A binder to the ribonuclease VapC at this largely helical site has to cover aromatic and aliphatic side chains while accommodating the charged groups, amides and exposed backbone that lie among them. Burying the nonpolar surface is generally favorable, but a polar group cut off from water needs a new partner. The binder here is a minibinder of 94 residues. Every structure and every effect on binding described below comes from computation, not from experiment.

Target sequence: MYLLDTNVCIALMKGDRRAALQFNRVFPQCYTTSIVVAELYKGVFGSQQIQRNLQALEELTTYLTVESFDLTAAEEFGRIQAELKQLGRPTGEIDALIAAVARSRSAILVTNNTRHFENIAHLQLEDWLKL

Starting binder: SKSRKDRFIFAFFLNLRFAGFRLEDLKDPDPHKFSLVISNADGEEIGIAHATARDGRLDVELSDGGEGFAPMTDDERAAIREVIEIMKVAVAAQ

A model of the two together, with the target as the first chain:
Amino acid sequence: MYLLDTNVCIALMKGDRRAALQFNRVFPQCYTTSIVVAELYKGVFGSQQIQRNLQALEELTTYLTVESFDLTAAEEFGRIQAELKQLGRPTGEIDALIAAVARSRSAILVTNNTRHFENIAHLQLEDWLKL
Amino acid sequence: SKSRKDRFIFAFFLNLRFAGFRLEDLKDPDPHKFSLVISNADGEEIGIAHATARDGRLDVELSDGGEGFAPMTDDERAAIREVIEIMKVAVAAQ
């Protein structure tokens, strides 16, 4: 299972060829989470082209599975935050929520911001936007 | 929740859109079947891809769409078939 982060979803919506090639490799196993979709909505309603960007987001959520943030992910979020605090290596709360969804499902987190997640144990990462 | 076919439809949207085509999903109720109307860069409908996605296999029939559709050029047909082959290979590798 491949969990797509916010920037990867944006790249797919914009037709980024690098993201599309990697998506083609594994697309039956790809999904995103409601936390990512919340960030995408924040971007849409803060944009200069709300209706166009809303239509693009609605297309994404029509065809891409969106997994809810559940109690198993919530427990995992607490564990991740405690682990990072013990290391002295804090991560942004949104990133930790996304990581919690991925780790709770043993999914590969797809992100171009691998340094944001590198201190989270037992989390597999892929960067689809590197050259 | 999303069916497996929805991920195939999204993959087609990404690859054919990158090749300069636009797609409309005809919303087939069969969970294993989808049909995509294909339009060229000028917005003219030029054909329909009829697909069956079942048991790790993707079978696609490309047609000219018939009445009301613009003629599909040889170059357009070749570009669309190349994307279909990429998708078939990606499905078989799962």

The binder's first helix supplies most of the interface, lying across the target's Phe23, Phe27 and Tyr63. Each step makes a change to the incumbent, the best design so far.

Step 1 changes lysine 2 to leucine. This loop lysine hydrogen-bonds to the backbone of the target's Thr61 and Thr62 and rests against Thr62, Leu64 and Thr65. In this model, the change appears to leave the binder worse at binding the target, and the starting design stays. The leucine cannot be placed reliably, but its side chain donates no hydrogen bonds, which may explain the loss.

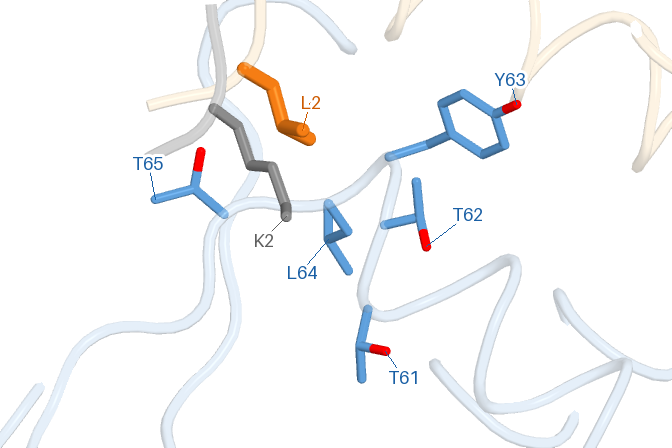
Lysine 2 to leucine, with the old side chain in gray, the new one in orange and the target's Thr61 to Thr65 in blue. Throughout, dashed lines are the polar contacts of just the one model drawn; the discussion ignores those that don't recur across predictions.

Step 2 changes phenylalanine 13 to isoleucine in the first helix, where the ring lies against the target's Glu59 and Tyr63. The variant is predicted to bind more avidly than the incumbent, and replaces it. Ile13 touches only Tyr63. Elsewhere, the binder's Arg4 reaches the target's Pro28, and its Arg7 hydrogen-bonds to the backbone of the target's Phe27. The binder's Gln94 also meets Phe27, while losing a hydrogen bond to the target's Gln29. The smaller side chain may let the helix settle differently.

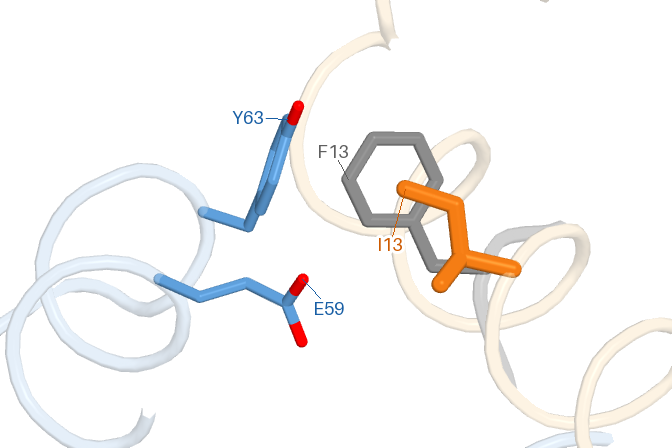
Phenylalanine 13 to isoleucine, beside the target's Glu59 and Tyr63.

Step 3 changes leucine 14 to phenylalanine, at a first-helix position that contacts the target's Leu12 and Phe23. With this change, the binder is predicted to bind much less strongly, so leucine stays. No reliable placement emerges for the ring, which may be too bulky for the space.

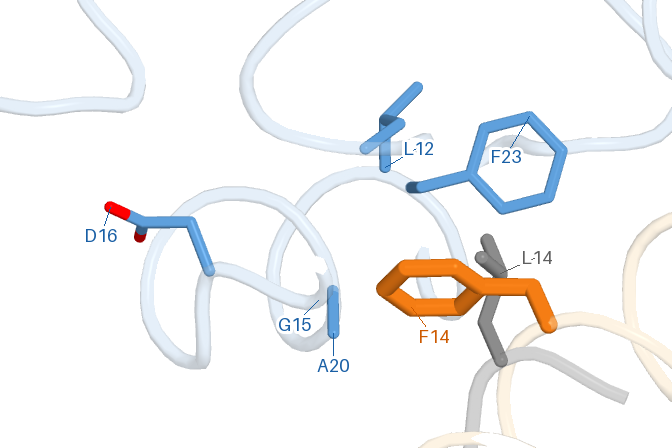
Leucine 14 to phenylalanine, with the target's Leu12, Gly15, Asp16, Ala20 and Phe23.

Step 4 changes phenylalanine 8 to isoleucine, where the first helix meets the target's Phe27. In this model, the change appears to improve binding, and it is carried forward. Ile8 still meets Phe27, although the binder's Arg7 loses its hydrogen bond to that residue's backbone and its Asp25 no longer packs against the target's Tyr63. The contacts do not explain the gain, but they suggest that Phe27 needs no aromatic partner here.

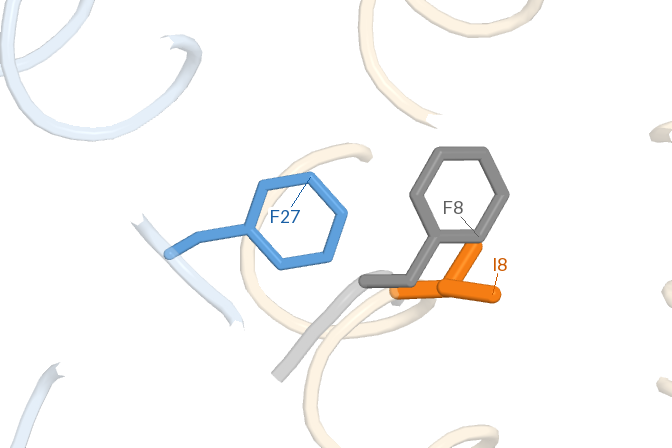
Phenylalanine 8 to isoleucine, beside the target's Phe27.

Step 5 changes leucine 14 to phenylalanine, now with Ile8 in place. The leucine still sits against the target's Leu12 and Phe23. The variant is expected to bind far less avidly than the incumbent and is set aside. The ring keeps those neighbors and adds the target's Gly15, Ala19 and Ala20, while the binder's Asp25 regains its packing with the target's Tyr63. The added contacts around the ring may reflect crowding more than fit.

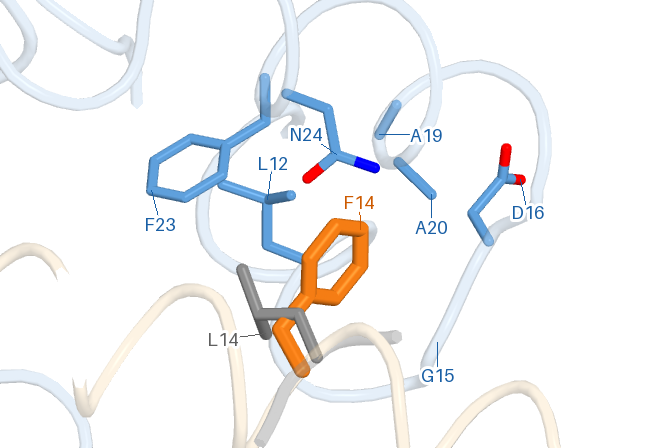
Leucine 14 to phenylalanine, among target residues including Leu12, Gly15, Ala19, Ala20 and Phe23.

Step 6 changes arginine 4 to methionine. The arginine, early in the first helix, only grazes the target's Pro28. The changed binder is expected to bind more strongly and becomes the incumbent. Met4 rests against Pro28, and the binder's Ile13 and Arg17 gain contact with the target's Glu59 and Gly15, respectively. A flexible, nonpolar side chain plausibly suits the proline ring better than a charged one.

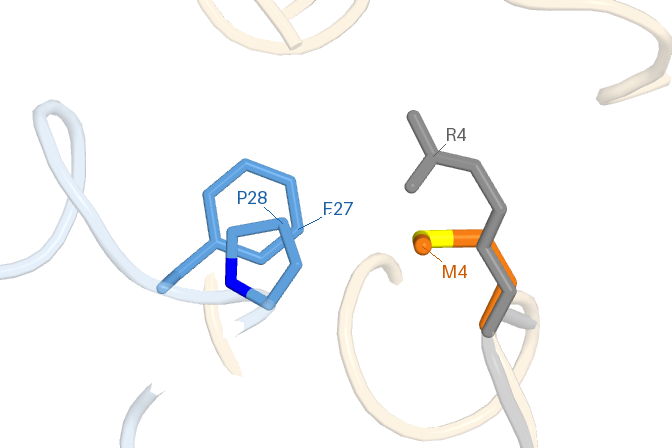
Arginine 4 to methionine, near the target's Phe27 and Pro28.

Step 7 changes methionine 87 to tyrosine in the second helix, where the methionine now just brushes the target's Asn24. In this model, the change appears to leave the binder far worse at binding, and methionine stays. Tyr87 hydrogen-bonds to Asn24 and lies against it and the target's Phe27. However, the binder's Ala11 and Arg17 lose touch with the target's Phe23 and Gly15, and its Gln94 loses a hydrogen bond to the backbone of the target's Arg25. The larger ring may gain local contacts by displacing other parts of the interface.

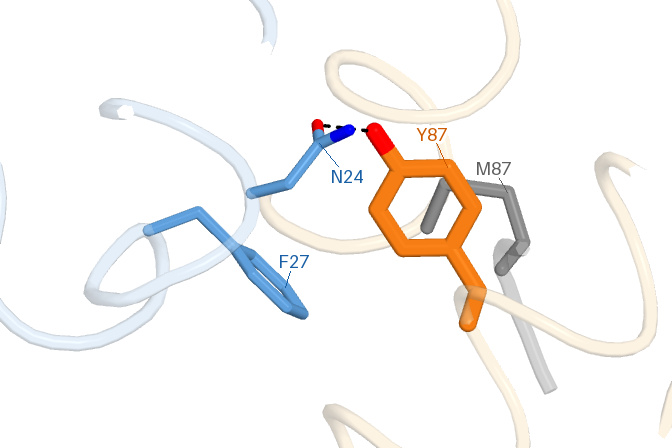
Methionine 87 to tyrosine, with the target's Asn24 and Phe27.

Step 8 changes lysine 2 to arginine. In the incumbent, the lysine lies along the target's Thr62 to Thr65, hydrogen-bonds to the backbone of Thr61 and Thr62, and bonds to Thr65 through its own backbone. The arginine variant is predicted to bind less avidly and is not kept. It retains the charge and the same contacts, so these do not explain the loss. Its broad guanidinium group may fit less well than lysine's compact amine.

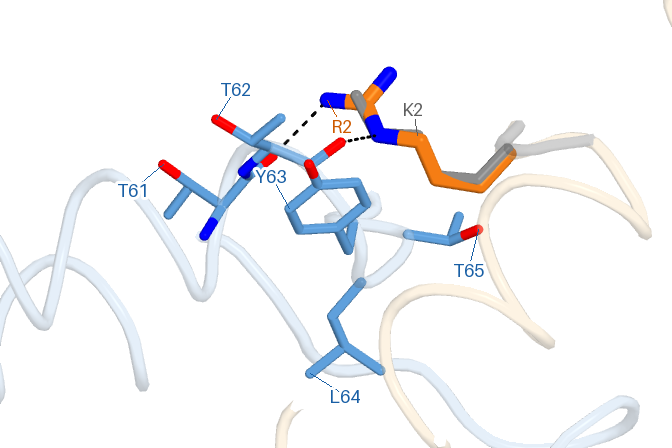
Lysine 2 to arginine, alongside the target's Thr61 to Thr65.

Step 9 changes alanine 90 to asparagine, at a second-helix position resting on the target's Asn24. With this change, binding is predicted to weaken, so alanine stays. Asn90 only skims the target's Asn24 and Phe27, and the binder's Ile13 and Arg17 lose contact with the target's Glu59 and Gly15. A larger, polar side chain that gains no hydrogen bond to the target seems a poor substitute for the methyl group.

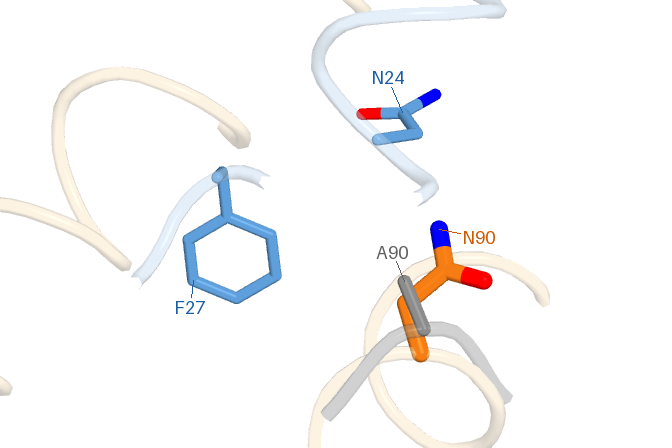
Alanine 90 to asparagine, near the target's Asn24 and Phe27.

Step 10 changes lysine 2 to glutamine, replacing the amine that bonds to the backbone of the target's Thr61 and Thr62. In this model, the change appears to make binding worse, and the incumbent stands. Gln2 keeps the hydrogen bonds to the target's Thr62 and Thr65 but loses the bond to Thr61 and the packing against Thr62. A shorter, neutral side chain probably engages this stretch of backbone less fully.

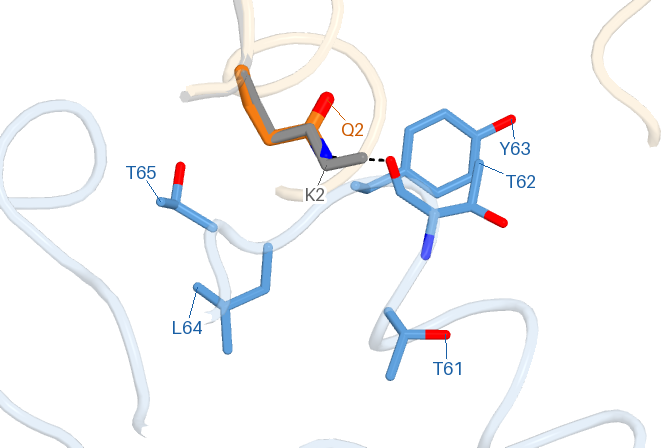
Lysine 2 to glutamine, with the target's Thr61 to Thr65.

Step 11 changes lysine 2 to serine, where the lysine spans the target's Thr61 to Thr65. The variant is expected to bind far less avidly than the incumbent and is dropped. Ser2 reaches only Thr65, touching it and hydrogen-bonding to its side chain and backbone. The binder's Arg7 also loses a hydrogen bond to the backbone of the target's Cys30, and its Arg17 leaves the target's Gly15. Serine appears too short to stand in for lysine.

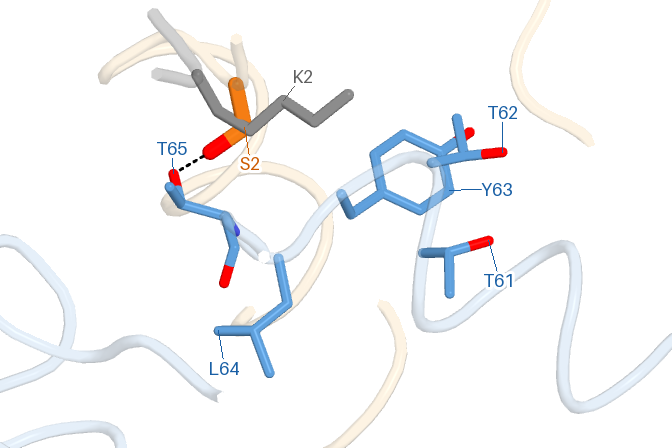
Lysine 2 to serine, beside the target's Thr61 to Thr65.

Step 12 changes phenylalanine 18 to alanine in the first helix, where the ring leans on the target's Arg17. The changed binder is predicted to bind more strongly and takes over as the incumbent. Ala18 still touches that arginine, while the binder's Arg7 loses its backbone partner at the target's Cys30 and its Ile13 parts from the target's Glu59. The contacts offer no clear reason for the gain, though the ring may have been awkward to accommodate.

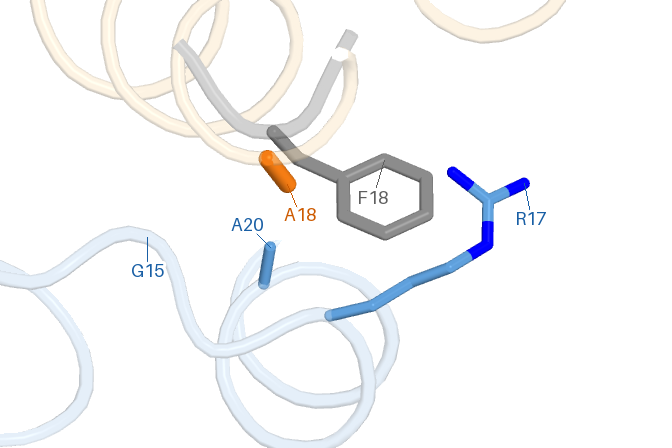
Phenylalanine 18 to alanine, with the target's Gly15, Arg17 and Ala20.

Step 13 changes arginine 7 to asparagine. This first-helix arginine lies against the target's Phe27 and Pro28 and hydrogen-bonds to Thr65 and the Pro28 backbone. In this model, the change appears to leave binding no better or worse, and arginine is retained. Asn7 keeps the packing without the hydrogen bonds, suggesting that those bonds bring little net benefit.

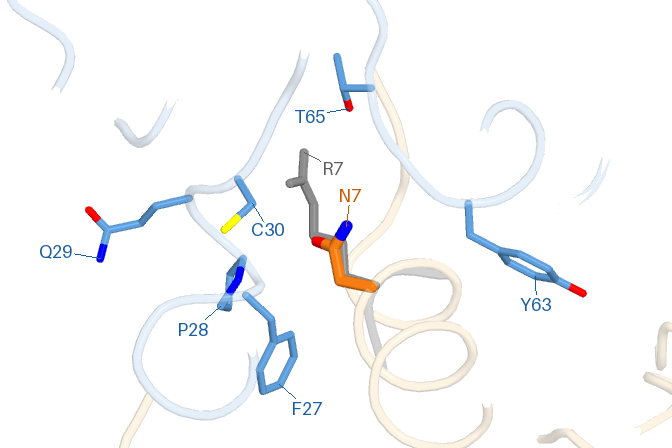
Arginine 7 to asparagine, among target residues including Phe27, Pro28, Cys30 and Thr65.

Step 14 changes leucine 14 to phenylalanine, now with Ala18 a helical turn away. The leucine's partners remain the target's Leu12 and Phe23. The variant is predicted to bind far less avidly than the incumbent, so leucine stays. Phe14 touches the same residues, leaving the loss unexplained by contacts alone. Its recurrence in different backgrounds points to a local mismatch of shape.

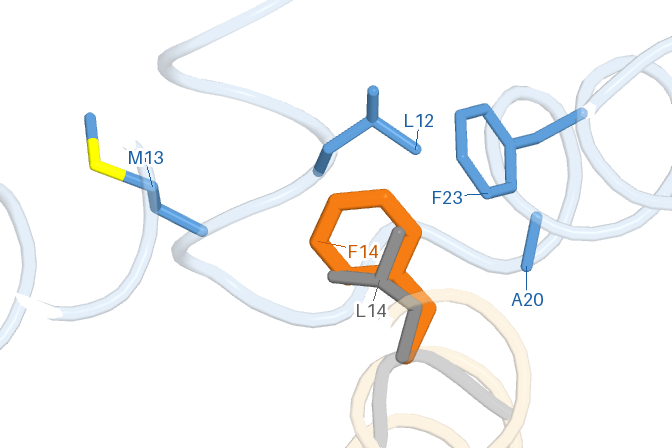
Leucine 14 to phenylalanine, with the target's Leu12, Met13, Ala20 and Phe23.

Step 15 changes aspartate 6 to glutamate, at a first-helix position touching the target's Tyr63. With this change, the binder is expected to bind about as strongly, and the incumbent stands. Glu6 makes only glancing contact with the target's Thr62 and Tyr63, and the binder's Arg7 regains its hydrogen bond to the backbone of the target's Cys30. The length of the acidic side chain seems to matter little.

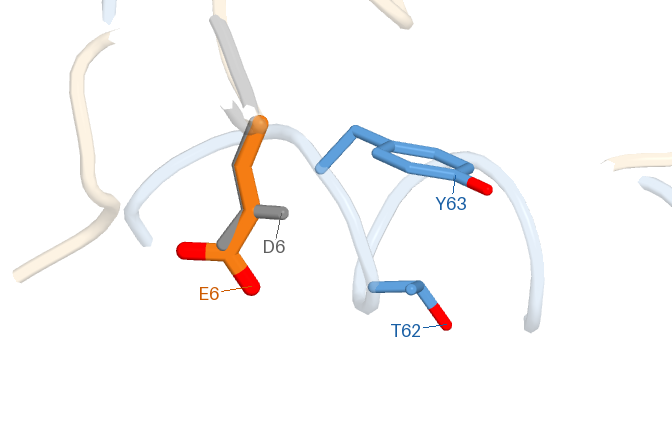
Aspartate 6 to glutamate, near the target's Thr62 and Tyr63.

Step 16 changes lysine 2 to phenylalanine, where the lysine both packs and hydrogen-bonds within the target's Thr61 to Thr65 stretch. In this model, the change appears to leave the binder worse at binding, and it is not adopted. Phe2 covers Thr62 to Thr65 but makes none of the hydrogen bonds, which suggests that packing alone is not enough here.

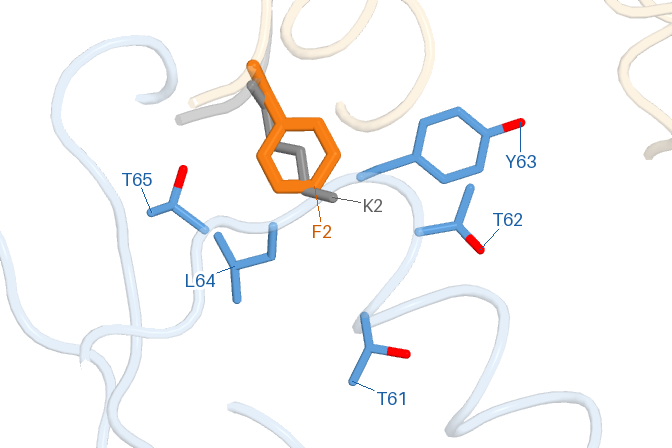
Lysine 2 to phenylalanine, alongside the target's Thr61 to Thr65.

Step 17 changes aspartate 6 to alanine, removing the carboxylate of a residue that rests on the target's Tyr63. The variant is predicted to bind about as well as the incumbent, which stays. Ala6 scarcely reaches Tyr63, so neither the charge nor that packing seems to contribute much.

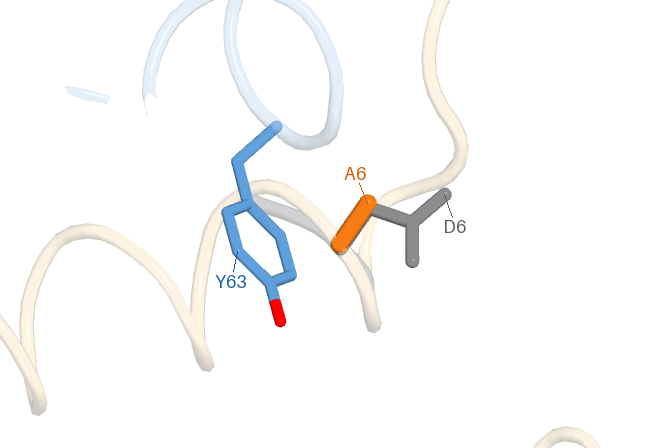
Aspartate 6 to alanine, beside the target's Tyr63.

The best design overall is the incumbent from step 12, which is predicted to bind far better than the start. It combines arginine 4 to methionine, phenylalanine 8 to isoleucine, phenylalanine 13 to isoleucine and phenylalanine 18 to alanine, and its interface is modelled with confidence.

Final binder: SKSMKDRIIFAFILNLRAAGFRLEDLKDPDPHKFSLVISNADGEEIGIAHATARDGRLDVELSDGGEGFAPMTDDERAAIREVIEIMKVAVAAQ

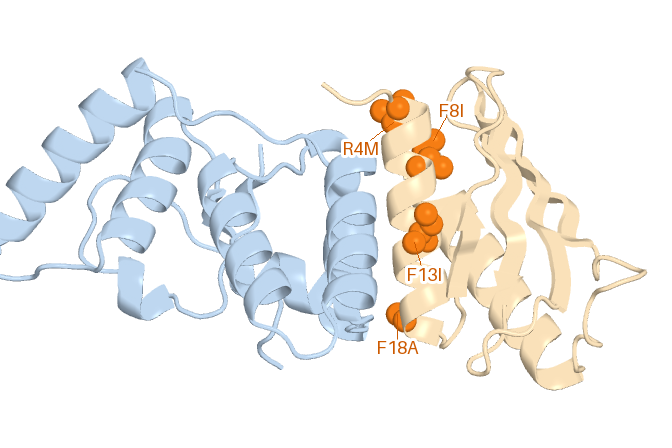
The final complex, with the target in pale blue, the binder in pale orange and the side chains that differ from the start as orange spheres.

Against this target, the predictions favor a first helix with mostly aliphatic packing residues: methionine at 4 against the target's Pro28, isoleucine at 8 and 13 against its Phe27 and Tyr63, leucine at 14 against its Leu12 and Phe23, and alanine at 18 beside its Arg17. At position 2 they favor lysine over every alternative tried, probably for its combination of reach and a compact charged tip that bonds to the target's backbone. Positions 6 and 7 tolerate the substitutions tried.

The modelled interface also includes packing by the binder's Ile9, Phe10, Ala11 and Gln94, hydrogen bonds from its Asn15 and Asp25 to the target's Asn24 and Tyr63, and a salt bridge from its Arg17 to the target's Glu59, although no step varies these positions. In the second helix, the predictions favor keeping methionine at 87 and alanine at 90. They argue most strongly against serine at 2, phenylalanine at 14 and tyrosine at 87, even where the new side chain adds contacts of its own.